# Editing a minibinder against the signal peptidase TraF

The target is the conjugative transfer signal peptidase TraF from Allosphingosinicella indica.

Target sequence: MAALSVPSVLTPSPGLLWNASASVPTGLYVVTKRAGWRKGDLVAARLPAASRTLASARNYLPAGLPALKRVAAISPDHLCARSDRLFVNGALVALRRSADRAGRALPHWQGCRRLAPDELLLLAPASHSFDGRYFGPSHRRDIIGLARKW

Starting binder: SKSEKVEEIYRQFDYLLQQIKKLIKKLRENGGDDEENEKLKKQIEKLIKKLEKLSKQYRKLVPDEIP

A model of the two together, with the target as the first chain:
Amino acid sequence: MAALSVPSVLTPSPGLLWNASASVPTGLYVVTKRAGWRKGDLVAARLPAASRTLASARNYLPAGLPALKRVAAISPDHLCARSDRLFVNGALVALRRSADRAGRALPHWQGCRRLAPDELLLLAPASHSFDGRYFGPSHRRDIIGLARKW
Amino acid sequence: SKSEKVEEIYRQFDYLLQQIKKLIKKLRENGGDDEENEKLKKQIEKLIKKLEKLSKQYRKLVPDEIP
Repeated sequence: MAALSVPSVLTPSPGLLWNASASVPTGLYVVTKRAGWRKGDLVAARLPAASRTLASARNYLPAGLPALKRVAAISPDHLCARSDRLFVNGALVALRRSADRAGRALPHWQGCRRLAPDELLLLAPASHSFDGRYFGPSHRRDIIGLARKW
Repeated sequence: SKSEKVEEIYRQFDYLLQQIKKLIKKLRENGGDDEENEKLKKQIEKLIKKLEKLSKQYRKLVPDEIP
């Protein structure tokens, strides 16, 4: 039972999430709540409210579903978004498109800032991922948990 | 309409996922009964294949370049 080496009876049951998008591998994910995370971790997260509304209206992500993204930066990392580029501690980590495939404009935050302790940057490896490259850092309260492909 | 089709696919995702949740719960509770666990695994695999087919339908209905 490889996928069901789940914790003992004293541990809360993990959540399940089906990923239908191409931004990370399609499939079943097990989501486990944790107090902390590290760069590279895959997490299930609620999009920020304004971005959630946009994603739902454009059918990027169905209403009520969390997104699966990797933690690309954490406090005290420095983020800079300039033109179509996003940098973490001076290293290029993502490119931004001006519009989606349907030609609809994508939001573009600009500027530099240091991540606060309750902030993190969420990115997926896909070049067309709707993530923090467009809507900026996420707040830890929106993180549901660590995700692992089942 | 497109919106109605997306909503229906979303309902099917939820339904299939709920069935998988029930089967995984049974696997946790069975504790080492190899024959029953193999049957449960095969059922889960069939539901996952349905989810995979549904995901292809979903991606045809929405732009696949974002999320």

All structures and binding outcomes here are computer predictions, not measurements.

## Candidate 1: p.Tyr10Thr + p.Tyr58Phe + p.Pro67Arg

What happens when each binder helix loses a tyrosine and the tail ends in arginine?

Prediction: The edits are expected to be neutral. Binder Thr10 keeps target Pro62 but no longer reaches target Leu65, while Phe58 rests on target Ala20 as tyrosine did. The pose shifts, and Arg67 trades proline's packing on target Tyr60 for glancing contacts. The starting design remains the reference, the best design so far.

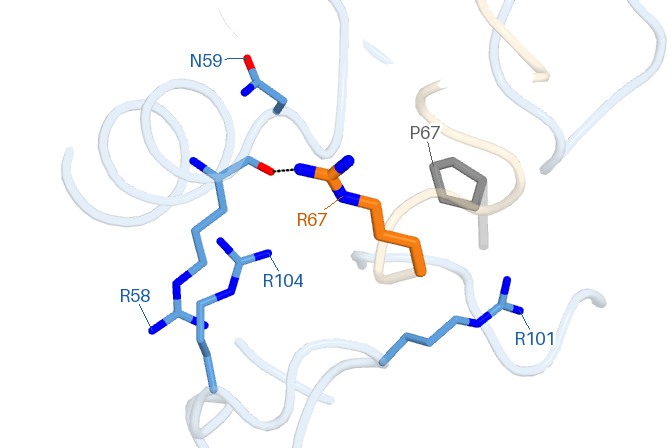
Edit p.Pro67Arg (old side chain gray, new orange) with target Arg58, Asn59, Arg101 and Arg104 (blue), the old binder overlaid on the new pose. In every panel, a dashed line is a polar contact in that particular model; the text follows the consensus of the predictions, so the two can differ.

## Candidate 2: p.Ile44Met + p.Glu52Leu

How does the binder fare with methionine and leucine on its second helix?

Prediction: The modelled interface is about as good as before. Met44 gains a contact with target Leu4, and Leu52 lies against target Trp18 as glutamate did, suggesting that this contact needs no charge. Neither edit is kept.

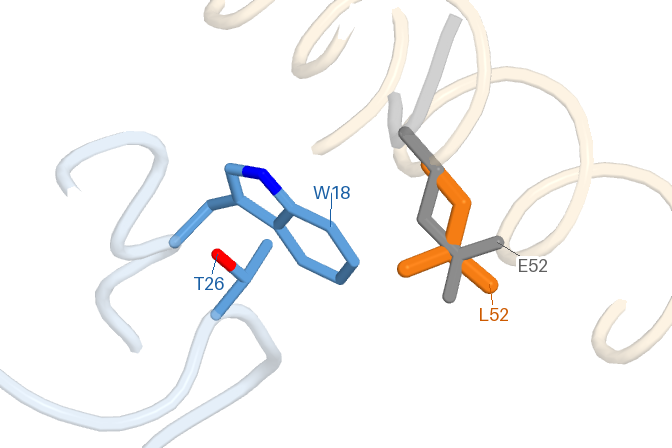
Edit p.Glu52Leu with target Trp18 and Thr26.

## Candidate 3: p.Asn37Leu + p.Ile66Thr

What follows from leucine early in the second helix and threonine in the tail?

Prediction: Little change in binding is expected. Binder position 37 has no steady target contact either way. Thr66 leaves isoleucine's site around target Tyr60 and Leu106 for target Ser21, Ala22 and Ser23 as the pose shifts. Its new backbone hydrogen bond with target Phe130 may offset the lost packing. The reference stands.

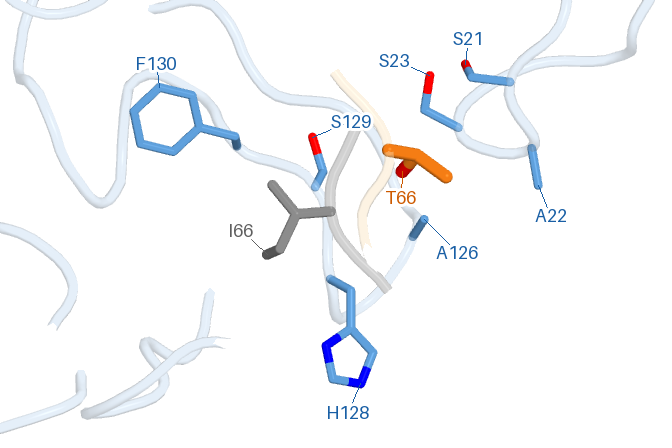
Edit p.Ile66Thr with target Ser21, Ala22, Ser23 and Phe130.

## Candidate 4: p.Tyr10Phe + p.Ser55Thr

Does it matter if the first helix loses a hydroxyl and the second gains a methyl?

Prediction: The pair is predicted to strengthen binding. Phe10 retains target Pro62 and Leu65, nonpolar partners that may suit a plain ring. Thr55 keeps serine's hydrogen bond to target Trp18 and its packing on target Ala20. Binder Arg59 adds a hydrogen bond to the backbone of target Ser21. Neither edit can be credited alone, and both enter the reference.

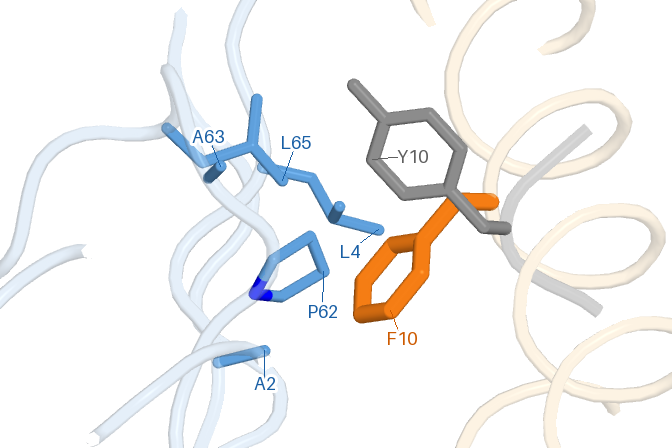
Edit p.Tyr10Phe with target Pro62 and Leu65.

## Candidate 5: p.Arg59Gln + p.Pro63Lys + p.Glu65Met

What comes of changing the charges where the second helix meets the tail?

Prediction: The modelled interface improves. Gln59 keeps only one of arginine's hydrogen bonds, to the backbone of target Ala20, and Lys63 grazes target Arg101. Where glutamate made faint contacts, Met65 packs against target Asn59 and hydrogen-bonds through its backbone to target Arg104.

The pose shifts, adding hydrogen bonds from binder Tyr58 and Asp64 to the backbones of target Tyr60 and Ala102, respectively. This reseating may explain the gain. All three edits are carried forward.

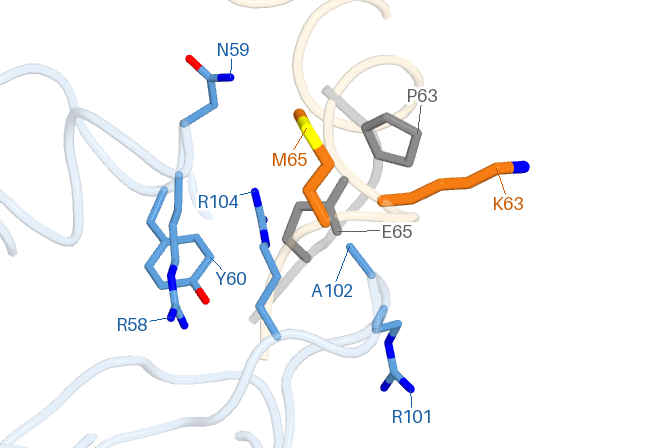
Edits p.Glu65Met + p.Pro63Lys with target Asn59, Tyr60, Arg101 and Arg104.

## Candidate 6: p.Leu51Tyr + p.Met65Pro + p.Pro67Gly

What if the second helix gains a ring while the tail takes a new proline and a glycine?

Prediction: These edits are predicted to be strongly deleterious. Tyr51 still meets target Trp18, and Pro65 switches to target Tyr60 and Arg101. Gly67 has no side chain to fill proline's pocket of target Tyr60, Leu106, His128 and Phe130, a plausible cost. Binder Tyr58 also loses its hydrogen bond. The reference is unchanged.

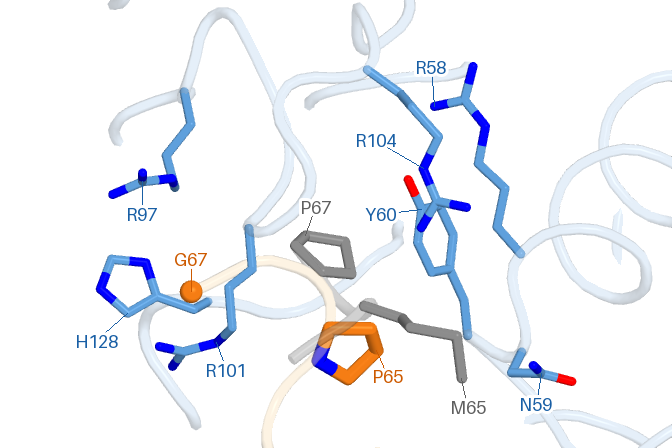
Edits p.Met65Pro + p.Pro67Gly with target Asn59, Tyr60, Arg101 and His128.

## Candidate 7: p.Lys21His + p.Tyr58Ile + p.Asp64Ser

How do histidine and isoleucine in the helices combine with serine in the tail?

Prediction: The modelled interface deteriorates sharply. In a different pose, His21 retains target Leu16 and hydrogen-bonds to the backbones of target Pro12 and Pro14. However, Ile58 and Ser64 lose steady contact with the target, including the hydrogen bonds gained in candidate 5. Those losses may outweigh the additions, and no edit is kept.

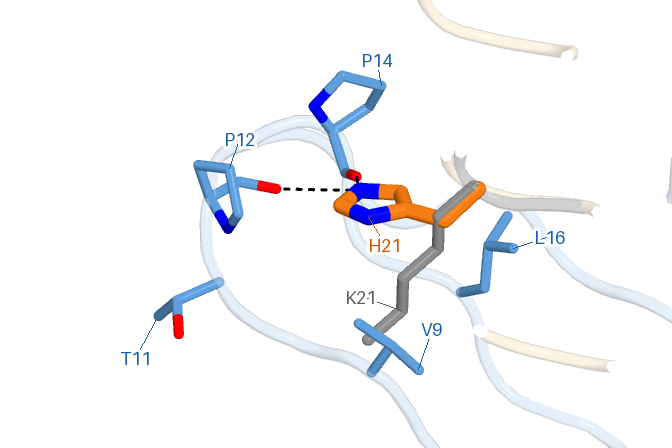
Edit p.Lys21His with target Thr11, Pro12, Pro14 and Leu16, the old binder overlaid on the new pose.

## Candidate 8: p.Lys21Thr + p.Thr55Arg + p.Gln59Leu

What results from replacing three polar helix residues that face the target?

Prediction: Binding is predicted to weaken greatly. The binder cannot be placed reliably, so its new contacts are unknown. Arginine may be too bulky for Thr55's place beside target Trp18, Ala20 and Thr26, and leucine cannot supply Gln59's side-chain hydrogen bond. Shortening Lys21, which lay on target Leu16, could also contribute. The reference stands.

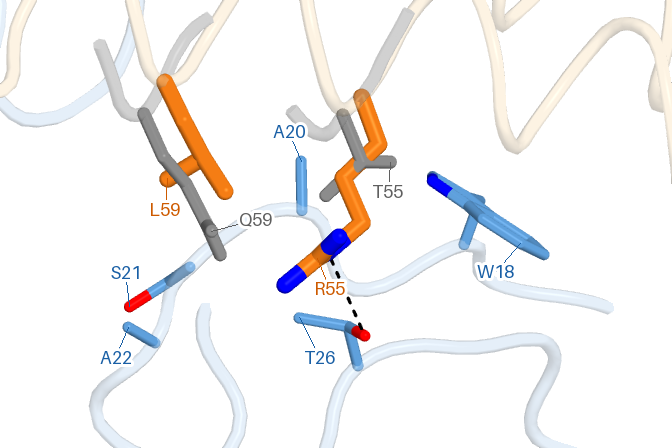
Edits p.Thr55Arg + p.Gln59Leu with target Trp18, Ala20 and Thr26.

## Candidate 9: p.Lys41Met + p.Pro67Val

What do methionine in the second helix and valine at the tail's tip do?

Prediction: They are predicted to be neutral. Binder position 41 still has no steady partner. Val67 fills proline's pocket and also reaches target Ser129 and Tyr134, suggesting that another compact nonpolar side chain can serve here. Binder Ile66 loses target His128. Neither edit is adopted.

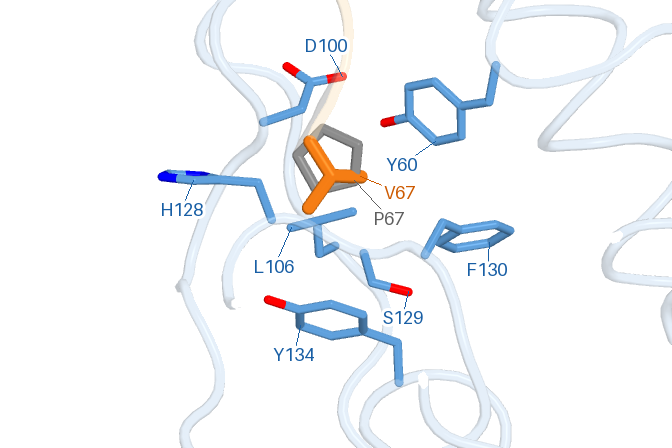
Edit p.Pro67Val with target Tyr60, Leu106, His128, Phe130 and Tyr134.

## Candidate 10: p.Phe13Glu + p.Thr55Ile + p.Pro67Asn

What happens when two nonpolar contact residues turn polar and a polar one turns nonpolar?

Prediction: A large loss of binding is expected, and no dependable pose emerges. Any edit could contribute: Glu13 puts charge where a ring covered target Trp18 and Ala20, Ile55 lacks the hydroxyl for bonding to that tryptophan, and Asn67 offers an amide to a largely nonpolar pocket. All are discarded.

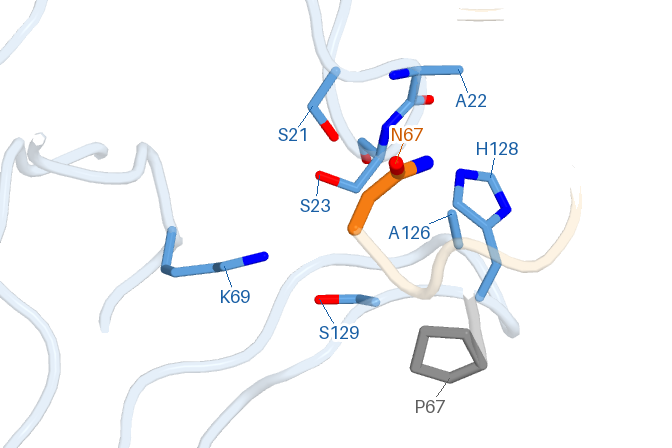
Edit p.Pro67Asn with target Ser21, Ala22, Ser23 and His128, the variant overlaid on the earlier design's pose.

## Candidate 11: p.Phe13Tyr + p.Lys21Met + p.Glu52Leu

How do the helices respond to gaining a hydroxyl and losing two charges?

Prediction: The modelled interface deteriorates markedly. All three positions keep their partners, and Tyr13 adds target Leu4. Binder Leu17 moves from target Leu16 to target Trp18, and binder Val6 loses target Asn59. The contacts do not readily explain so large a drop. The reference is retained.

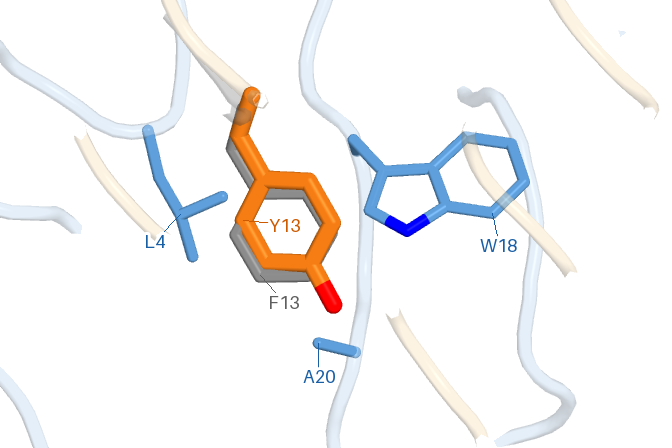
Edit p.Phe13Tyr with target Leu4, Trp18 and Ala20.

## Candidate 12: p.Glu52Leu + p.Ile66Asn

What if the same second-helix leucine is paired with asparagine in the tail?

Prediction: The pair is predicted to weaken binding. Leu52 stays on target Trp18, while Asn66 keeps the backbone hydrogen bond with target Arg101 but loses target His128. Leu52 was tolerated in candidate 2, which points tentatively to Asn66, although candidate 9 lost the same histidine contact without penalty. Neither edit is kept.

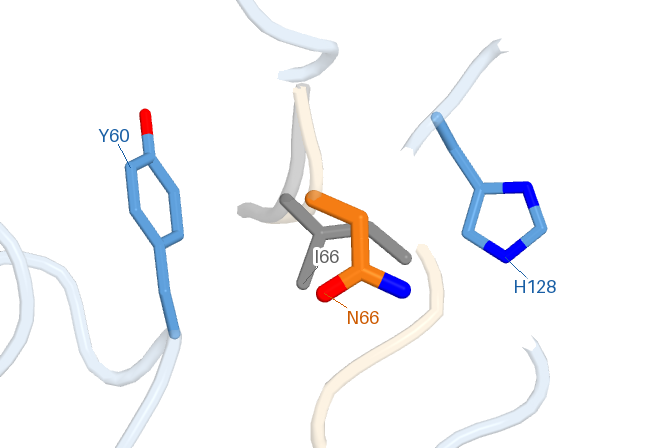
Edit p.Ile66Asn with target Tyr60 and His128.

## Candidate 13: p.Lys2Val + p.Leu17Ser + p.Pro67Arg

How does a terminal arginine fare alongside two smaller residues in the first helix?

Prediction: The combination is predicted to be highly deleterious. Val2, like lysine, only brushes target Asn59, and Ser17 loosens the packing on target Leu16. Arg67 gives up most of proline's pocket and sits near target Arg101, where like charges may repel. Arg67 was tolerated in candidate 1, perhaps because proline then had less packing to lose. The reference stands.

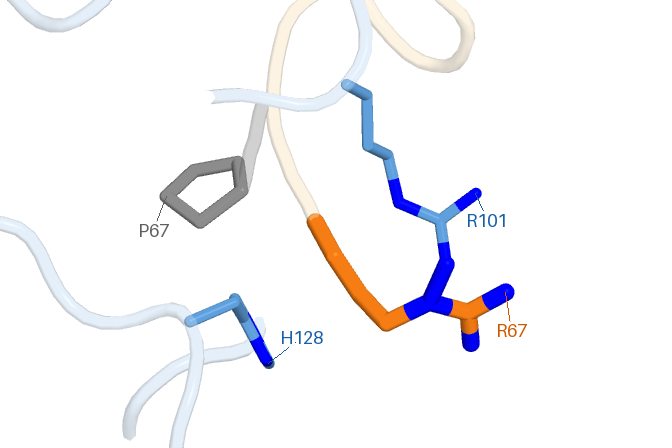
Edit p.Pro67Arg with target Arg101 and His128, the old binder overlaid on the new pose.

## Candidate 14: p.Lys21Phe + p.Gln59Arg

What follows when the first helix gains a ring and arginine returns to the second?

Prediction: Weaker binding is expected. Phe21 rests on target Leu16 as lysine did. Arg59 regains hydrogen bonds to target Ser21 and Thr26, but binder Ile66 and Pro67 both lose target His128. The extra bonds may come at the tail's expense, though neither edit is isolated. Both are dropped.

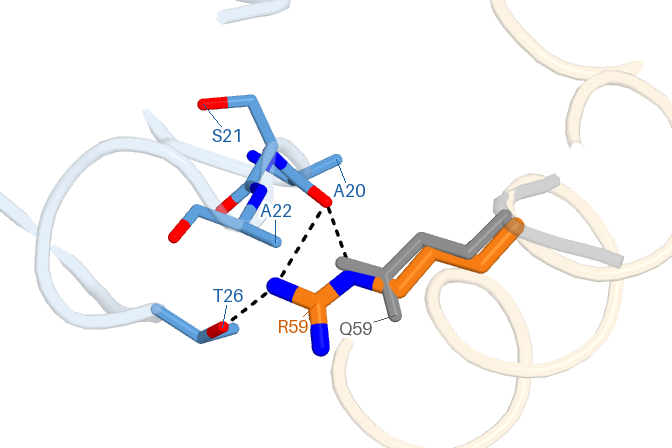
Edit p.Gln59Arg with target Ala20, Ser21, Ala22 and Thr26.

## Candidate 15: p.Phe10Leu + p.Glu52Lys + p.Tyr58Glu

What is the effect of replacing two rings and reversing a charge on the helices?

Prediction: Computed binding weakens substantially. Lys52 still touches target Trp18, but the pose shifts. Leu10 loses target Pro62 and Leu65, and Glu58 meets target Leu4 instead of packing on target Ala20 and bonding to target Tyr60. The two rings may help seat the helices. No edit is carried forward.

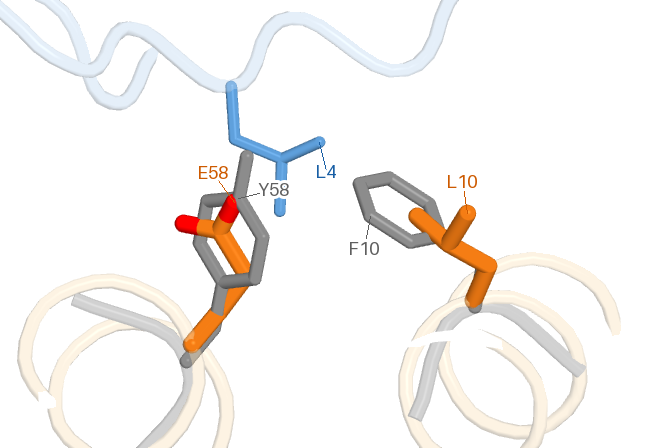
Edits p.Tyr58Glu + p.Phe10Leu with target Leu4, the old binder overlaid on the new pose.

## Candidate 16: p.Phe13Leu + p.Leu51Met + p.Ile66Arg

What if two nonpolar helix residues beside target Trp18 change and the tail gains arginine?

Prediction: The set is predicted to be beneficial. Leu13 and Met51 both keep target Trp18. Position 13 releases target Ala20, which binder Phe10 now reaches. Arg66 preserves isoleucine's backbone bond with target Arg101 and its packing on target His128, while binder Pro67 adds target Tyr134. Subtle repacking may account for the gain, and all three edits join the reference.

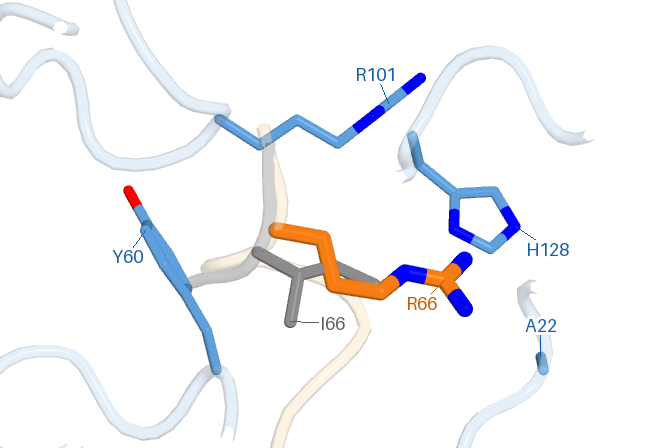
Edit p.Ile66Arg with target Ala22, Tyr60, Arg101 and His128.

## Candidate 17: p.Val6Tyr + p.Arg66Phe

What do aromatic rings near both ends of the binder do?

Prediction: The modelled interface deteriorates. Where valine only skimmed target Asn59, Tyr6 hydrogen-bonds to the backbones of target Asn59 and Leu61. Phe66 keeps its backbone bond but swaps target His128 for target Tyr60. Binder Ser3 and Met65 lose their hydrogen bonds to the target, so the new contacts may displace more useful ones. The reference is unchanged.

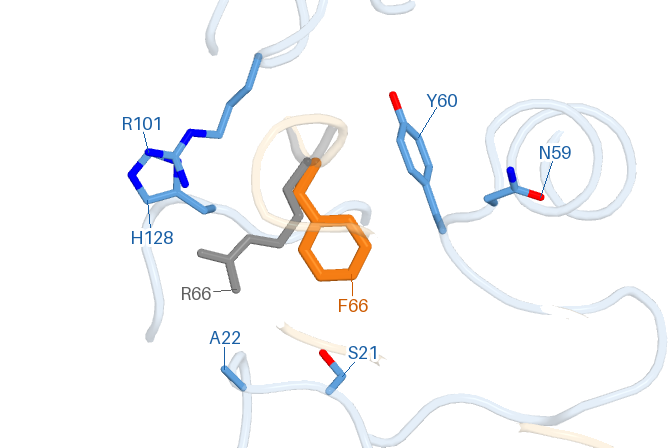
Edit p.Arg66Phe with target Asn59, Tyr60, Arg101 and His128.

## Which design comes out best?

The best is candidate 16, which also carries the edits of candidates 4 and 5. It is predicted to bind far more strongly than the starting design, with a confidently modelled interface.

Final binder: SKSEKVEEIFRQLDYLLQQIKKLIKKLRENGGDDEENEKLKKQIEKLIKKMEKLTKQYQKLVKDMRP

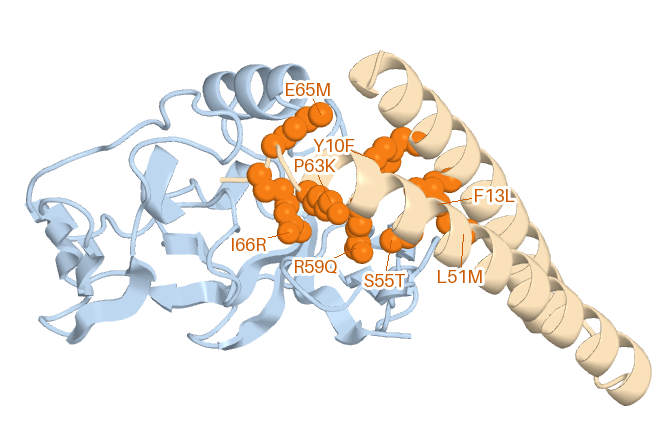
The final complex, with the target pale blue, the binder pale orange and side chains that differ from the start as orange spheres.

## What does this target want from a binder?

On the helices, the predictions favor nonpolar packing around target Trp18, supplied by binder Leu13, Ile48 and Met51, and a ring at binder position 10 against target Pro62 and Leu65. Uncharged hydrogen-bond donors complete this face: a small Thr55 for target Trp18, Tyr58 for the backbone of target Tyr60, and Gln59 for that of target Ala20.

In the tail, they favor backbone hydrogen bonds from binder positions 64 to 66 to target Arg101, Ala102 and Arg104, with Met65 against target Asn59 and Arg66 against target His128. A compact nonpolar residue at position 67, proline or valine, suits the pocket of target Tyr60, Leu106, His128 and Phe130.

They disfavor designs with glycine, asparagine or arginine at position 67 once the tail is seated, charge at 13, arginine or isoleucine at 55, or no ring at 58. Because edits always came in groups, these preferences are inferences, and added contacts alone do not guarantee stronger predicted binding.